# Mutational analysis of a nanobody against a LIM zinc-binding domain-containing protein

The target was a LIM zinc-binding domain-containing protein, or possibly one domain of it, with the sequence: MKDPWEQELSCAVACYRCNAKLSASDQRILSVFDHQPICLACKRKEEKRAEYAEVSRNMIGSCMMETEVMYGDPGGYCYFHFYPFTCDG

The starting binder was a nanobody (VHH) with the sequence: EVQLVESGGGLVQPGRSLTLSCAASGSKVEDYPMGWYRQAPGKQRELVAAILKGYTYYADSVKGRFTISRDNAKNSIYLQMNSLRPEDTALYYCARPGGGGNRRAYWGQGTQVTVSS

Residues are numbered sequentially along each chain, not by an antibody scheme. Structures and binding changes alike came from predictions of each variant's interface, not from measurement.

The site was largely helical and hydrophobic. One stretch of the target, from Tyr52 to Glu68, presented Ile60, Gly61, Met64 and Met65, mainly to the nanobody's CDR2 and framework. A second carried the aromatic residues Tyr79, Phe80, Phe82 and Tyr83, and between the two lay a loop containing Asp73, Pro74 and Gly75, which faced CDR3. Each trial was made from, and compared with, the best design so far, termed the baseline.

Trial 1. Asp31Glu in CDR1 was combined with Leu52Gly in CDR2. Asp31 had only grazed target Tyr79 and Tyr83, whereas Leu52 had rested against target Ile60, Phe82 and Tyr83. Predicted affinity decreased sharply, and the pair was discarded. No reliable pose emerged. Removing the whole side chain at position 52 may have uncovered the hydrophobic patch and loosened CDR2, although the two mutations were not separated.

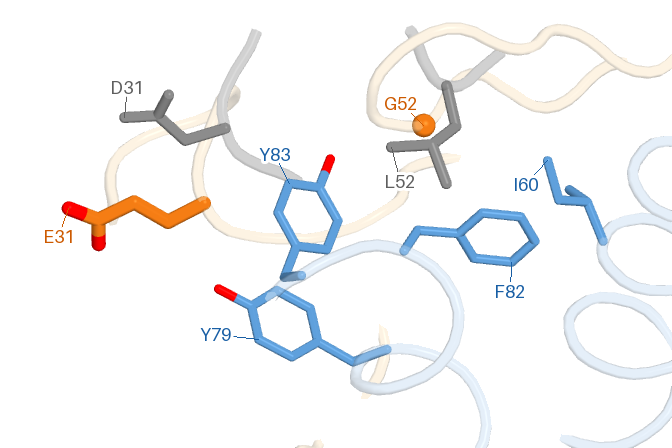
Leu52Gly and Asp31Glu, with old side chains in gray, new ones in orange, and target Ile60, Tyr79, Phe82 and Tyr83 in blue. Only one of the repeated predictions is pictured each time, with dashes for its possible hydrogen bonds; the description keeps to bonds found in a majority of the models.

Trial 2. Gly100Asp placed an acid at a CDR3 position that had lightly touched target Glu6, Tyr79 and Phe80. The mutation was predicted to be neutral and was not kept. The aspartate only skimmed the two rings, plausibly because a short carboxylate has little to offer an aromatic surface.

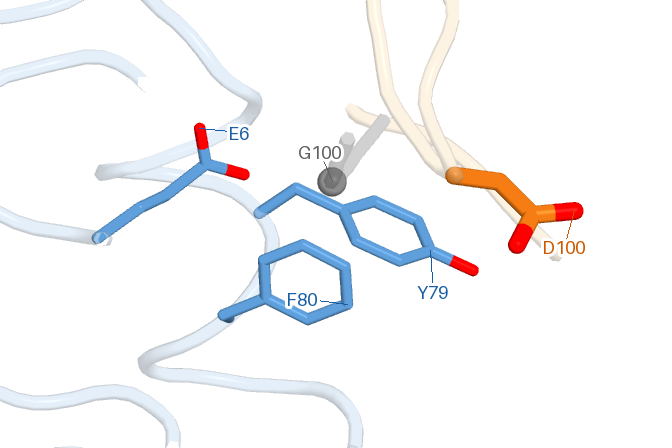
Gly100Asp beside target Glu6, Tyr79 and Phe80.

Trial 3. Ala50Arg in CDR2 was paired with Gly99Pro in CDR3. Ala50 had sat against target Met64, and Gly99 had brushed target Gly76 and Tyr79. The variant greatly underperformed the baseline in silico and could not be placed with confidence. Arginine may have been too large and polar for the space beside Met64, or proline may have distorted CDR3.

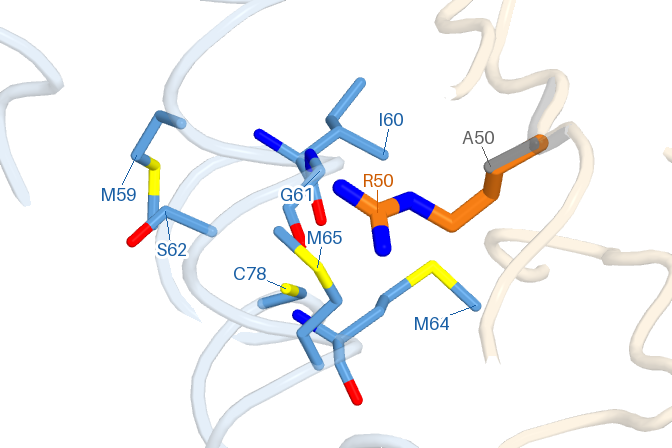
Ala50Arg, with the variant laid onto the earlier design's pose, among target Ile60, Gly61, Met64 and Met65.

Trial 4. Glu30Arg in CDR1 accompanied Arg103Asn in CDR3. The backbone of Glu30 had hydrogen-bonded to target Tyr83, and Arg103 had marginal contact with target Asp73. Predicted affinity was essentially unchanged, and the baseline stood. Arg30 kept the backbone bond, which needs no particular side chain, while Asn103 formed a hydrogen bond to the backbone of target Gly75 without evident net benefit.

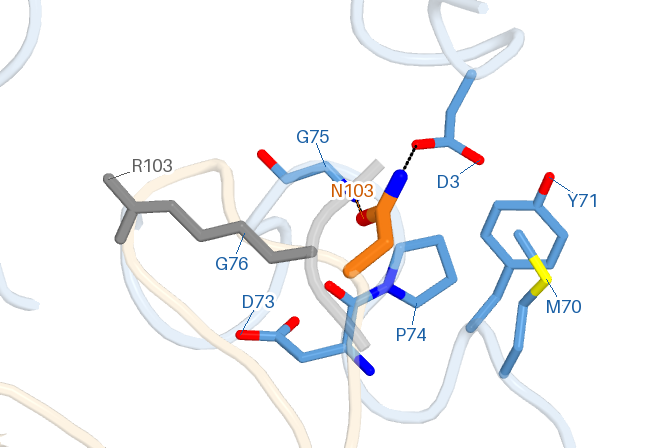
Arg103Asn, with the old binder laid onto the new pose, near target Asp73, Pro74 and Gly75.

Trial 5. Lys53Pro replaced a CDR2 residue that had hydrogen-bonded to the backbone of target Phe82 and lain against target Tyr83. The mutation was predicted to be deleterious and was rejected. No dependable pose was obtained, but proline cannot donate a hydrogen bond and restricts the backbone, either of which could have disturbed this contact.

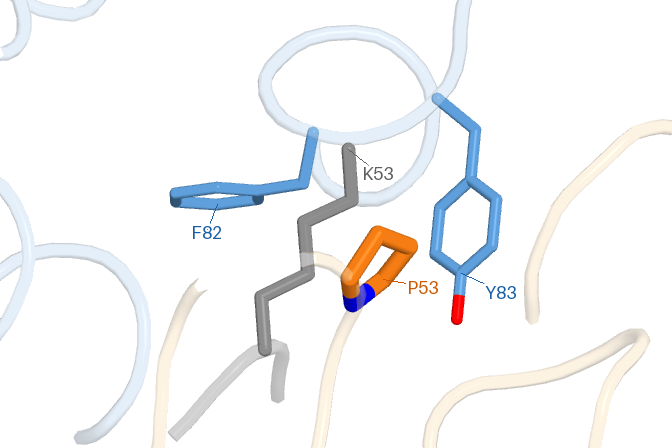
Lys53Pro beside target Phe82 and Tyr83.

Trial 6. Pro33Ile in CDR1 was made together with Asn102Asp in CDR3. Pro33 had packed against target Met64, and Asn102 had scarcely reached target Met1. The variant performed about as well as the baseline in silico and was not adopted. Ile33 preserved the Met64 contact, suggesting that another nonpolar residue could serve there. Asp102 had no stable partner, and binder Arg103 settled against target Gly75.

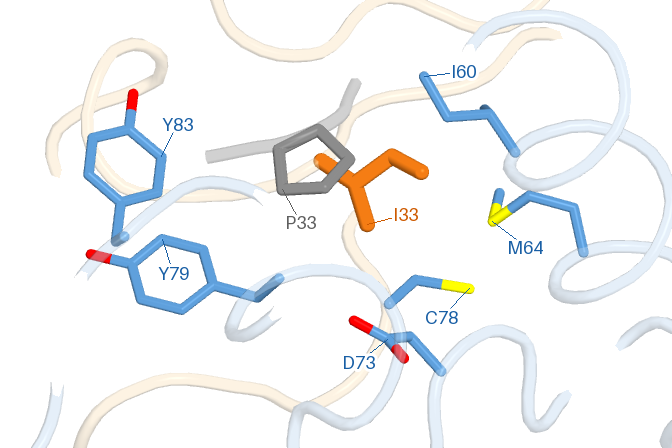
Pro33Ile among target Ile60, Met64, Cys78 and Tyr79.

Trial 7. Glu30Val and Gly98Asn altered two residues whose backbones had hydrogen-bonded to target Tyr83 and Asp73, respectively. Together they were predicted to be neutral, and neither was retained. Val30 only grazed Tyr83, while Asn98 formed a main-chain hydrogen bond with the backbone of target Gly76. The original bonds thus appeared dispensable or replaceable.

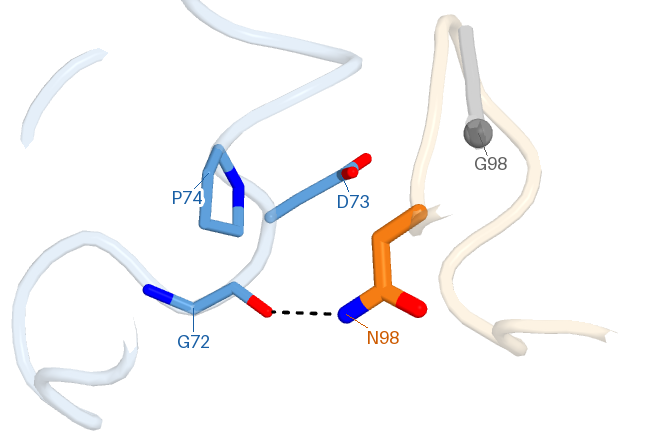
Gly98Asn near target Gly72, Asp73 and Pro74.

Trial 8. Pro97Gly removed a ring near the base of CDR3 that had contacted target Met64 and Gly75. Predicted affinity increased, and the variant became the baseline. Gly97 made only a glancing contact with target Asp73, so its own contacts did not explain the gain. Greater backbone freedom may have let the loop and its surroundings fit the target more closely.

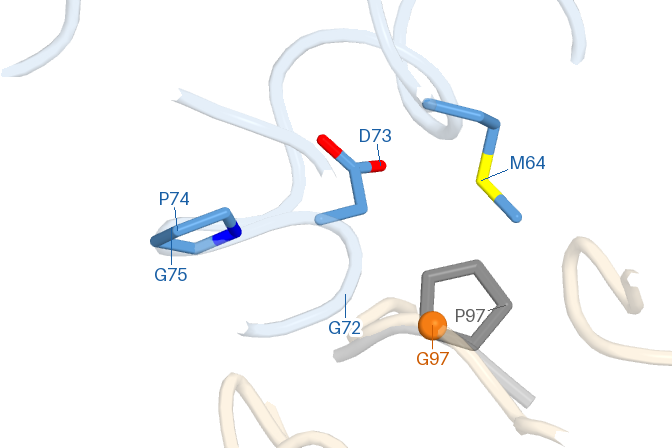
Pro97Gly with target Met64, Asp73, Pro74 and Gly75.

Trial 9. Gly35Tyr introduced an aromatic ring at the end of CDR1, where glycine had just reached target Met64. Predicted affinity was lower, and glycine was retained. Tyr35 packed against Met64, but binder Pro33 lost its contact with that methionine and binder Tyr37 lost a hydrogen bond to its backbone. The bond from binder Glu30 to target Tyr83 also disappeared. The ring probably crowded the space that accommodated Met64.

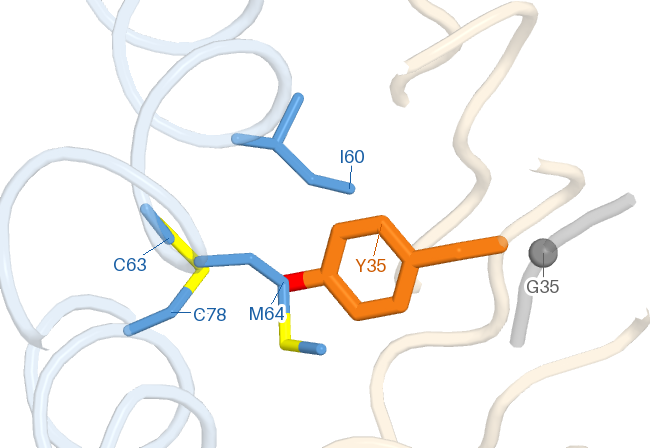
Gly35Tyr beside target Ile60, Cys63, Met64 and Cys78.

Trial 10. Lys53Pro was tested again, now alongside Gly97, with the lysine still bonded to the backbone of target Phe82 and resting on target Tyr83. It was predicted to diminish binding severely, and once more gave no reliable pose. Losses in both backgrounds suggested that CDR2 needed either the lysine's contacts or a conformation unavailable to proline.

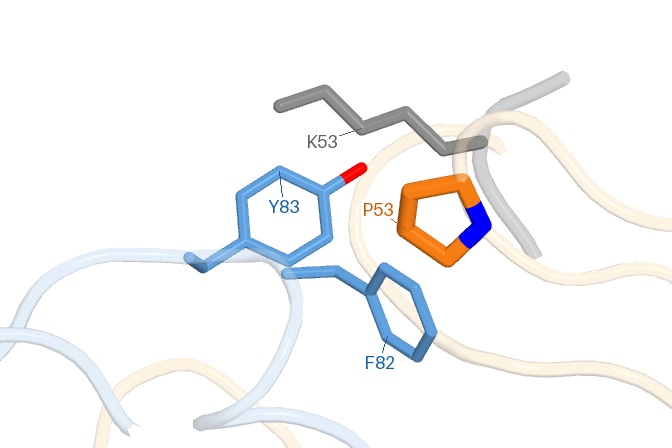
Lys53Pro, with the variant laid onto the earlier design's pose, beside target Phe82 and Tyr83.

Trial 11. Tyr57Asp exchanged the CDR2 tyrosine covering target Gly61 for a small acid. Predicted affinity decreased markedly, leaving the baseline in place. Asp57 still contacted Gly61, but binder Tyr55 lost its packing against target Tyr52 and Phe82. A glycine leaves a flat patch on a helix, which a ring probably covered better than a carboxylate could.

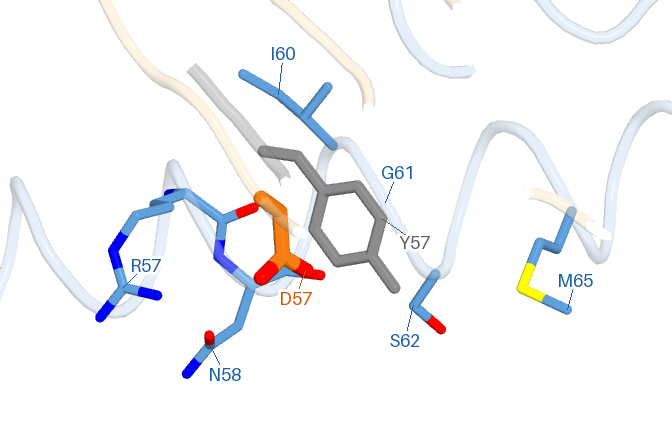
Tyr57Asp with target Arg57, Ile60, Gly61 and Met65.

Trial 12. Gly100Lys added a long, basic side chain where glycine had brushed target Tyr79 and Phe80. The mutation was predicted to boost binding and joined Pro97Gly in the baseline. Lys100 packed against Tyr79, although binder Glu30 lost its backbone bond to target Tyr83. Lysine's methylene groups can lie along a ring and its charge can interact with the ring face, which may explain why it helped where aspartate had not.

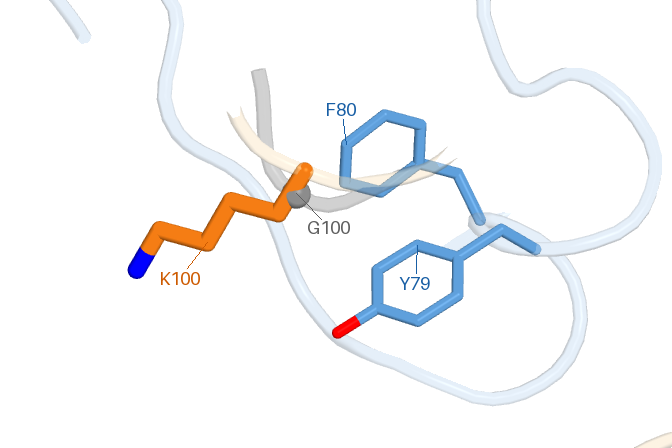
Gly100Lys beside target Tyr79 and Phe80.

Trial 13. Pro33Asn was combined with Leu52Asp. Pro33 had contacted target Met64, and Leu52 had nestled against target Ile60, Cys78 and Phe82. The pair was predicted to be strongly deleterious and was dropped. The complex could not be modelled with confidence. Both mutations brought polar groups to hydrophobic surfaces, where shedding water is costly, and either could have been responsible.

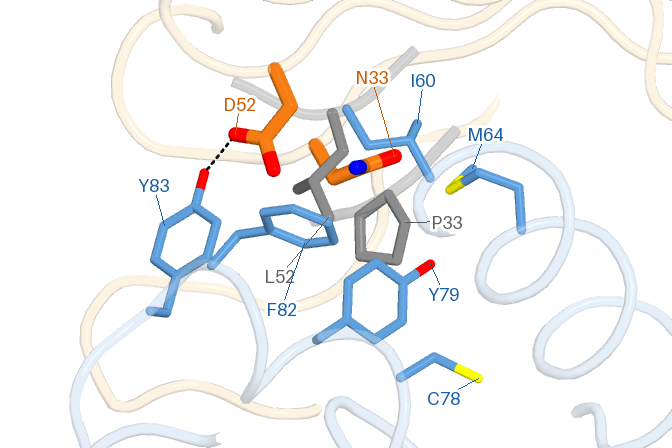
Leu52Asp and Pro33Asn among target Ile60, Met64, Cys78 and Phe82.

Trial 14. Leu52Ile was introduced with Tyr57Asp. The leucine had touched target Ile60, Cys78 and Phe82, and the tyrosine target Gly61. Predicted affinity was far lower than that of the baseline. Ile52 kept the Ile60 and Phe82 contacts, Asp57 met target Arg57 and Gly61, and binder Pro33 and Tyr37 gained contacts with target Tyr79 and Glu68, respectively. Given trial 11, Tyr57Asp was the likelier cause, even with an arginine nearby.

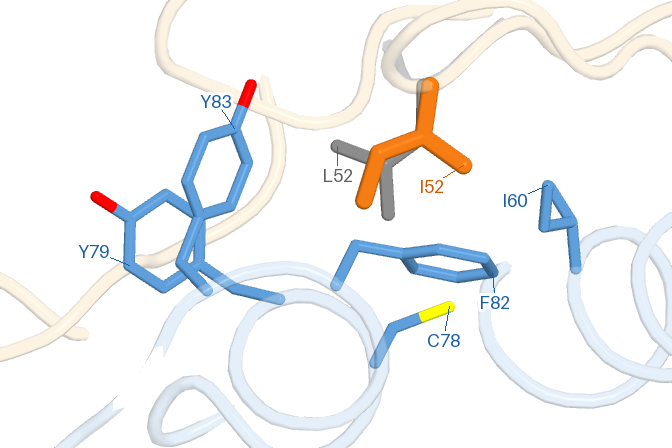
Leu52Ile with target Ile60, Cys78 and Phe82.

Trial 15. Gly35Trp and Lys100Tyr placed aromatic residues at positions that had, respectively, grazed target Met64 and leaned on target Tyr79. The variant underperformed by a wide margin in silico and was set aside. Trp35 pressed against Met64, while Tyr100 contacted target Tyr79 and Phe80 and hydrogen-bonded to the backbone of target Gly89. However, binder Leu47 lost contact with target Met65, and binder Tyr55 with target Arg57. Crowding at position 35 would agree with trial 9, although Tyr100 may have contributed.

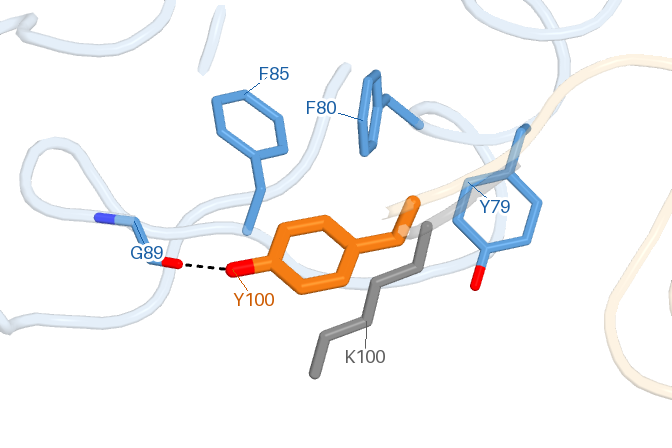
Lys100Tyr near target Tyr79, Phe80, Phe85 and Gly89.

Trial 16. Gly98Asn was paired with Lys100Trp. Gly98 had lightly touched target Asp73, Gly76 and Tyr79, and Lys100 had lain on Tyr79. Predicted affinity decreased steeply, and neither mutation was kept. Yet Asn98 packed against Asp73 and Gly76, and Trp100 spread over target Glu6, Ser10, Tyr79, Phe80, Phe85 and Gly89, with further binder contacts appearing elsewhere. These contacts did not explain the loss. Gly98Asn had been tolerated in trial 7, which cast suspicion on tryptophan, but the background had since changed.

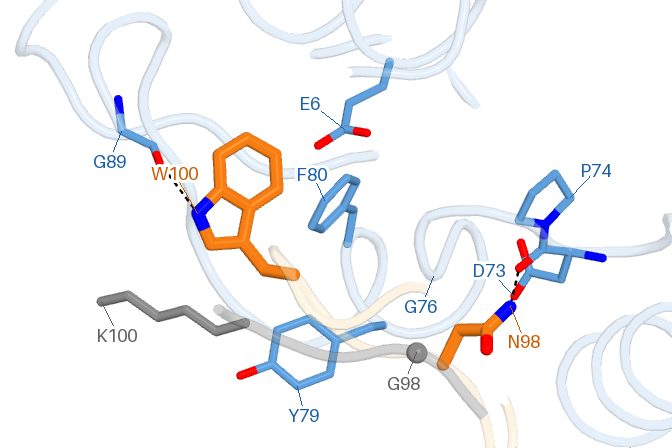
Lys100Trp and Gly98Asn among target Glu6, Asp73, Gly76, Tyr79 and Phe80.

Trial 17. Tyr55Thr shortened a CDR2 side chain that had spanned target Tyr52, Ala53, Ser56, Arg57, Ile60 and Phe82. It was predicted to diminish binding greatly and was rejected. Thr55 reached only Ser56, Arg57 and Ile60. New contacts elsewhere, including a salt bridge from binder Arg103 to target Asp3, apparently could not replace a ring that bridged both stretches of the site.

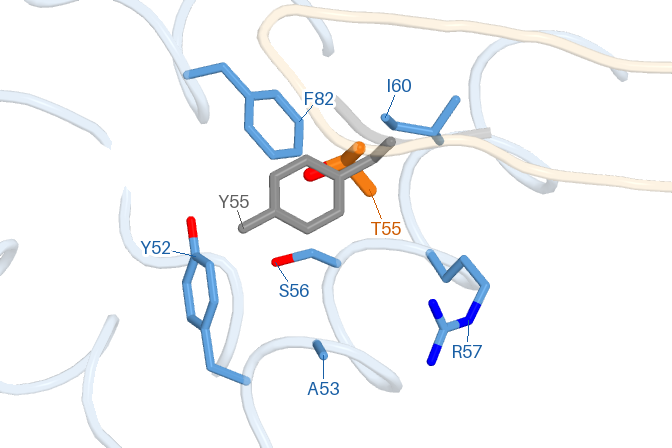
Tyr55Thr with target Tyr52, Ala53, Ser56, Arg57, Ile60 and Phe82.

Trial 18. Arg103Glu reversed the charge of a residue that, in this baseline, formed a salt bridge with target Glu6 and rested on target Gly75. Predicted affinity was lower, so arginine stayed. Glu103 lost both interactions and merely skimmed target Asp73, while the contacts of binder Tyr37 and Leu52 shifted. The lost bridge and repulsion by nearby acids were plausible causes. Uncharged asparagine had been tolerated in trial 4, when there was no such bridge to lose.

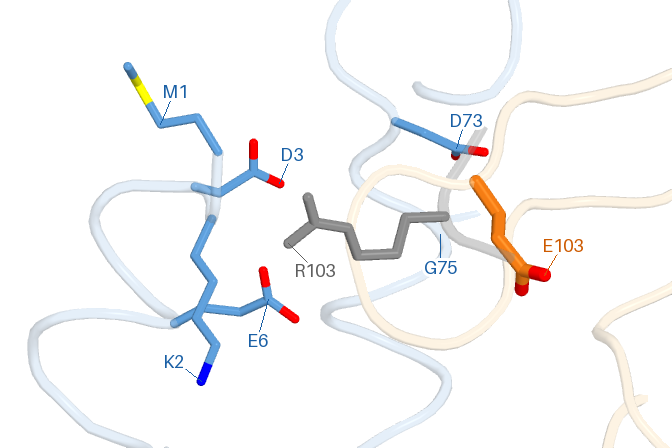
Arg103Glu near target Asp3, Glu6, Asp73 and Gly75.

Trial 19. Leu52Ala and Gly54Glu were made together in CDR2. Leu52 had contacted target Ile60, Cys78 and Phe82, whereas Gly54 had no consistent partner. The pair was predicted to be beneficial and was carried forward. Ala52 still met Ile60 and Phe82, and Glu54 remained without a stable contact. Binder Tyr32 and Pro33 gained packing against target Tyr79, and the Tyr32 backbone bonded to target Tyr83, while binder Tyr55 released target Arg57 and Ile60. Alanine may have let CDR1 approach while keeping a nonpolar contact that glycine or aspartate would supply poorly, but its effect was not separated from that of Glu54.

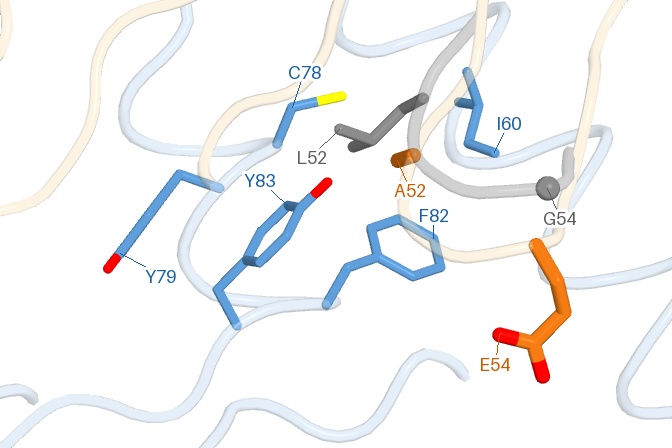
Leu52Ala and Gly54Glu with target Ile60, Cys78, Tyr79, Phe82 and Tyr83.

The best design carried Leu52Ala, Gly54Glu, Pro97Gly and Gly100Lys. Its predicted affinity was far higher than that of the starting nanobody, and its interface was modelled with moderate confidence.

Its sequence was: EVQLVESGGGLVQPGRSLTLSCAASGSKVEDYPMGWYRQAPGKQRELVAAIAKEYTYYADSVKGRFTISRDNAKNSIYLQMNSLRPEDTALYYCARGGGKGNRRAYWGQGTQVTVSS

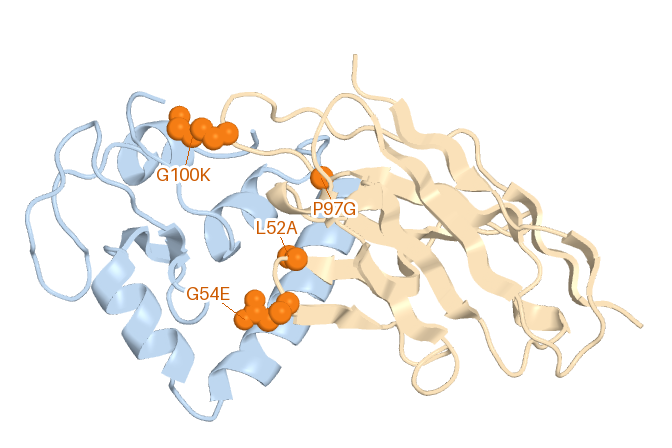
The final complex, with the target in pale blue, the binder in pale orange and side chains that differ from the start as orange spheres.

Overall, the predictions favored a binder that surrounded target Met64 with nonpolar surface while leaving it room. Binder Pro33, Leu47 and Ala50 supplied that surface, Gly35 left space, and Tyr37 bonded to the methionine's backbone. Framework Arg45 and Trp107 engaged target Glu68, although no framework position was varied. In CDR2, the preferred residues were tyrosines at 55 and 57 to cover the target helix, lysine at 53 against target Phe82 and Tyr83, and a nonpolar side chain at 52, where alanine sufficed in the company of Glu54. In CDR3, they were glycine at 97, lysine at 100 on the target's aromatic patch, and arginine at 103 facing target Glu6.

The predictions disfavored bulk at binder position 35, proline at 53, small polar replacements at 55 or 57, and an acid at 103. Arginine at 50, proline at 99, asparagine at 33, glycine or aspartate at 52, and large aromatics at 100 were also suspect, though tested only in paired mutations. Additional contacts did not by themselves raise predicted affinity: the favored designs kept the CDR2 rings in place and matched each side chain to the space and charge available.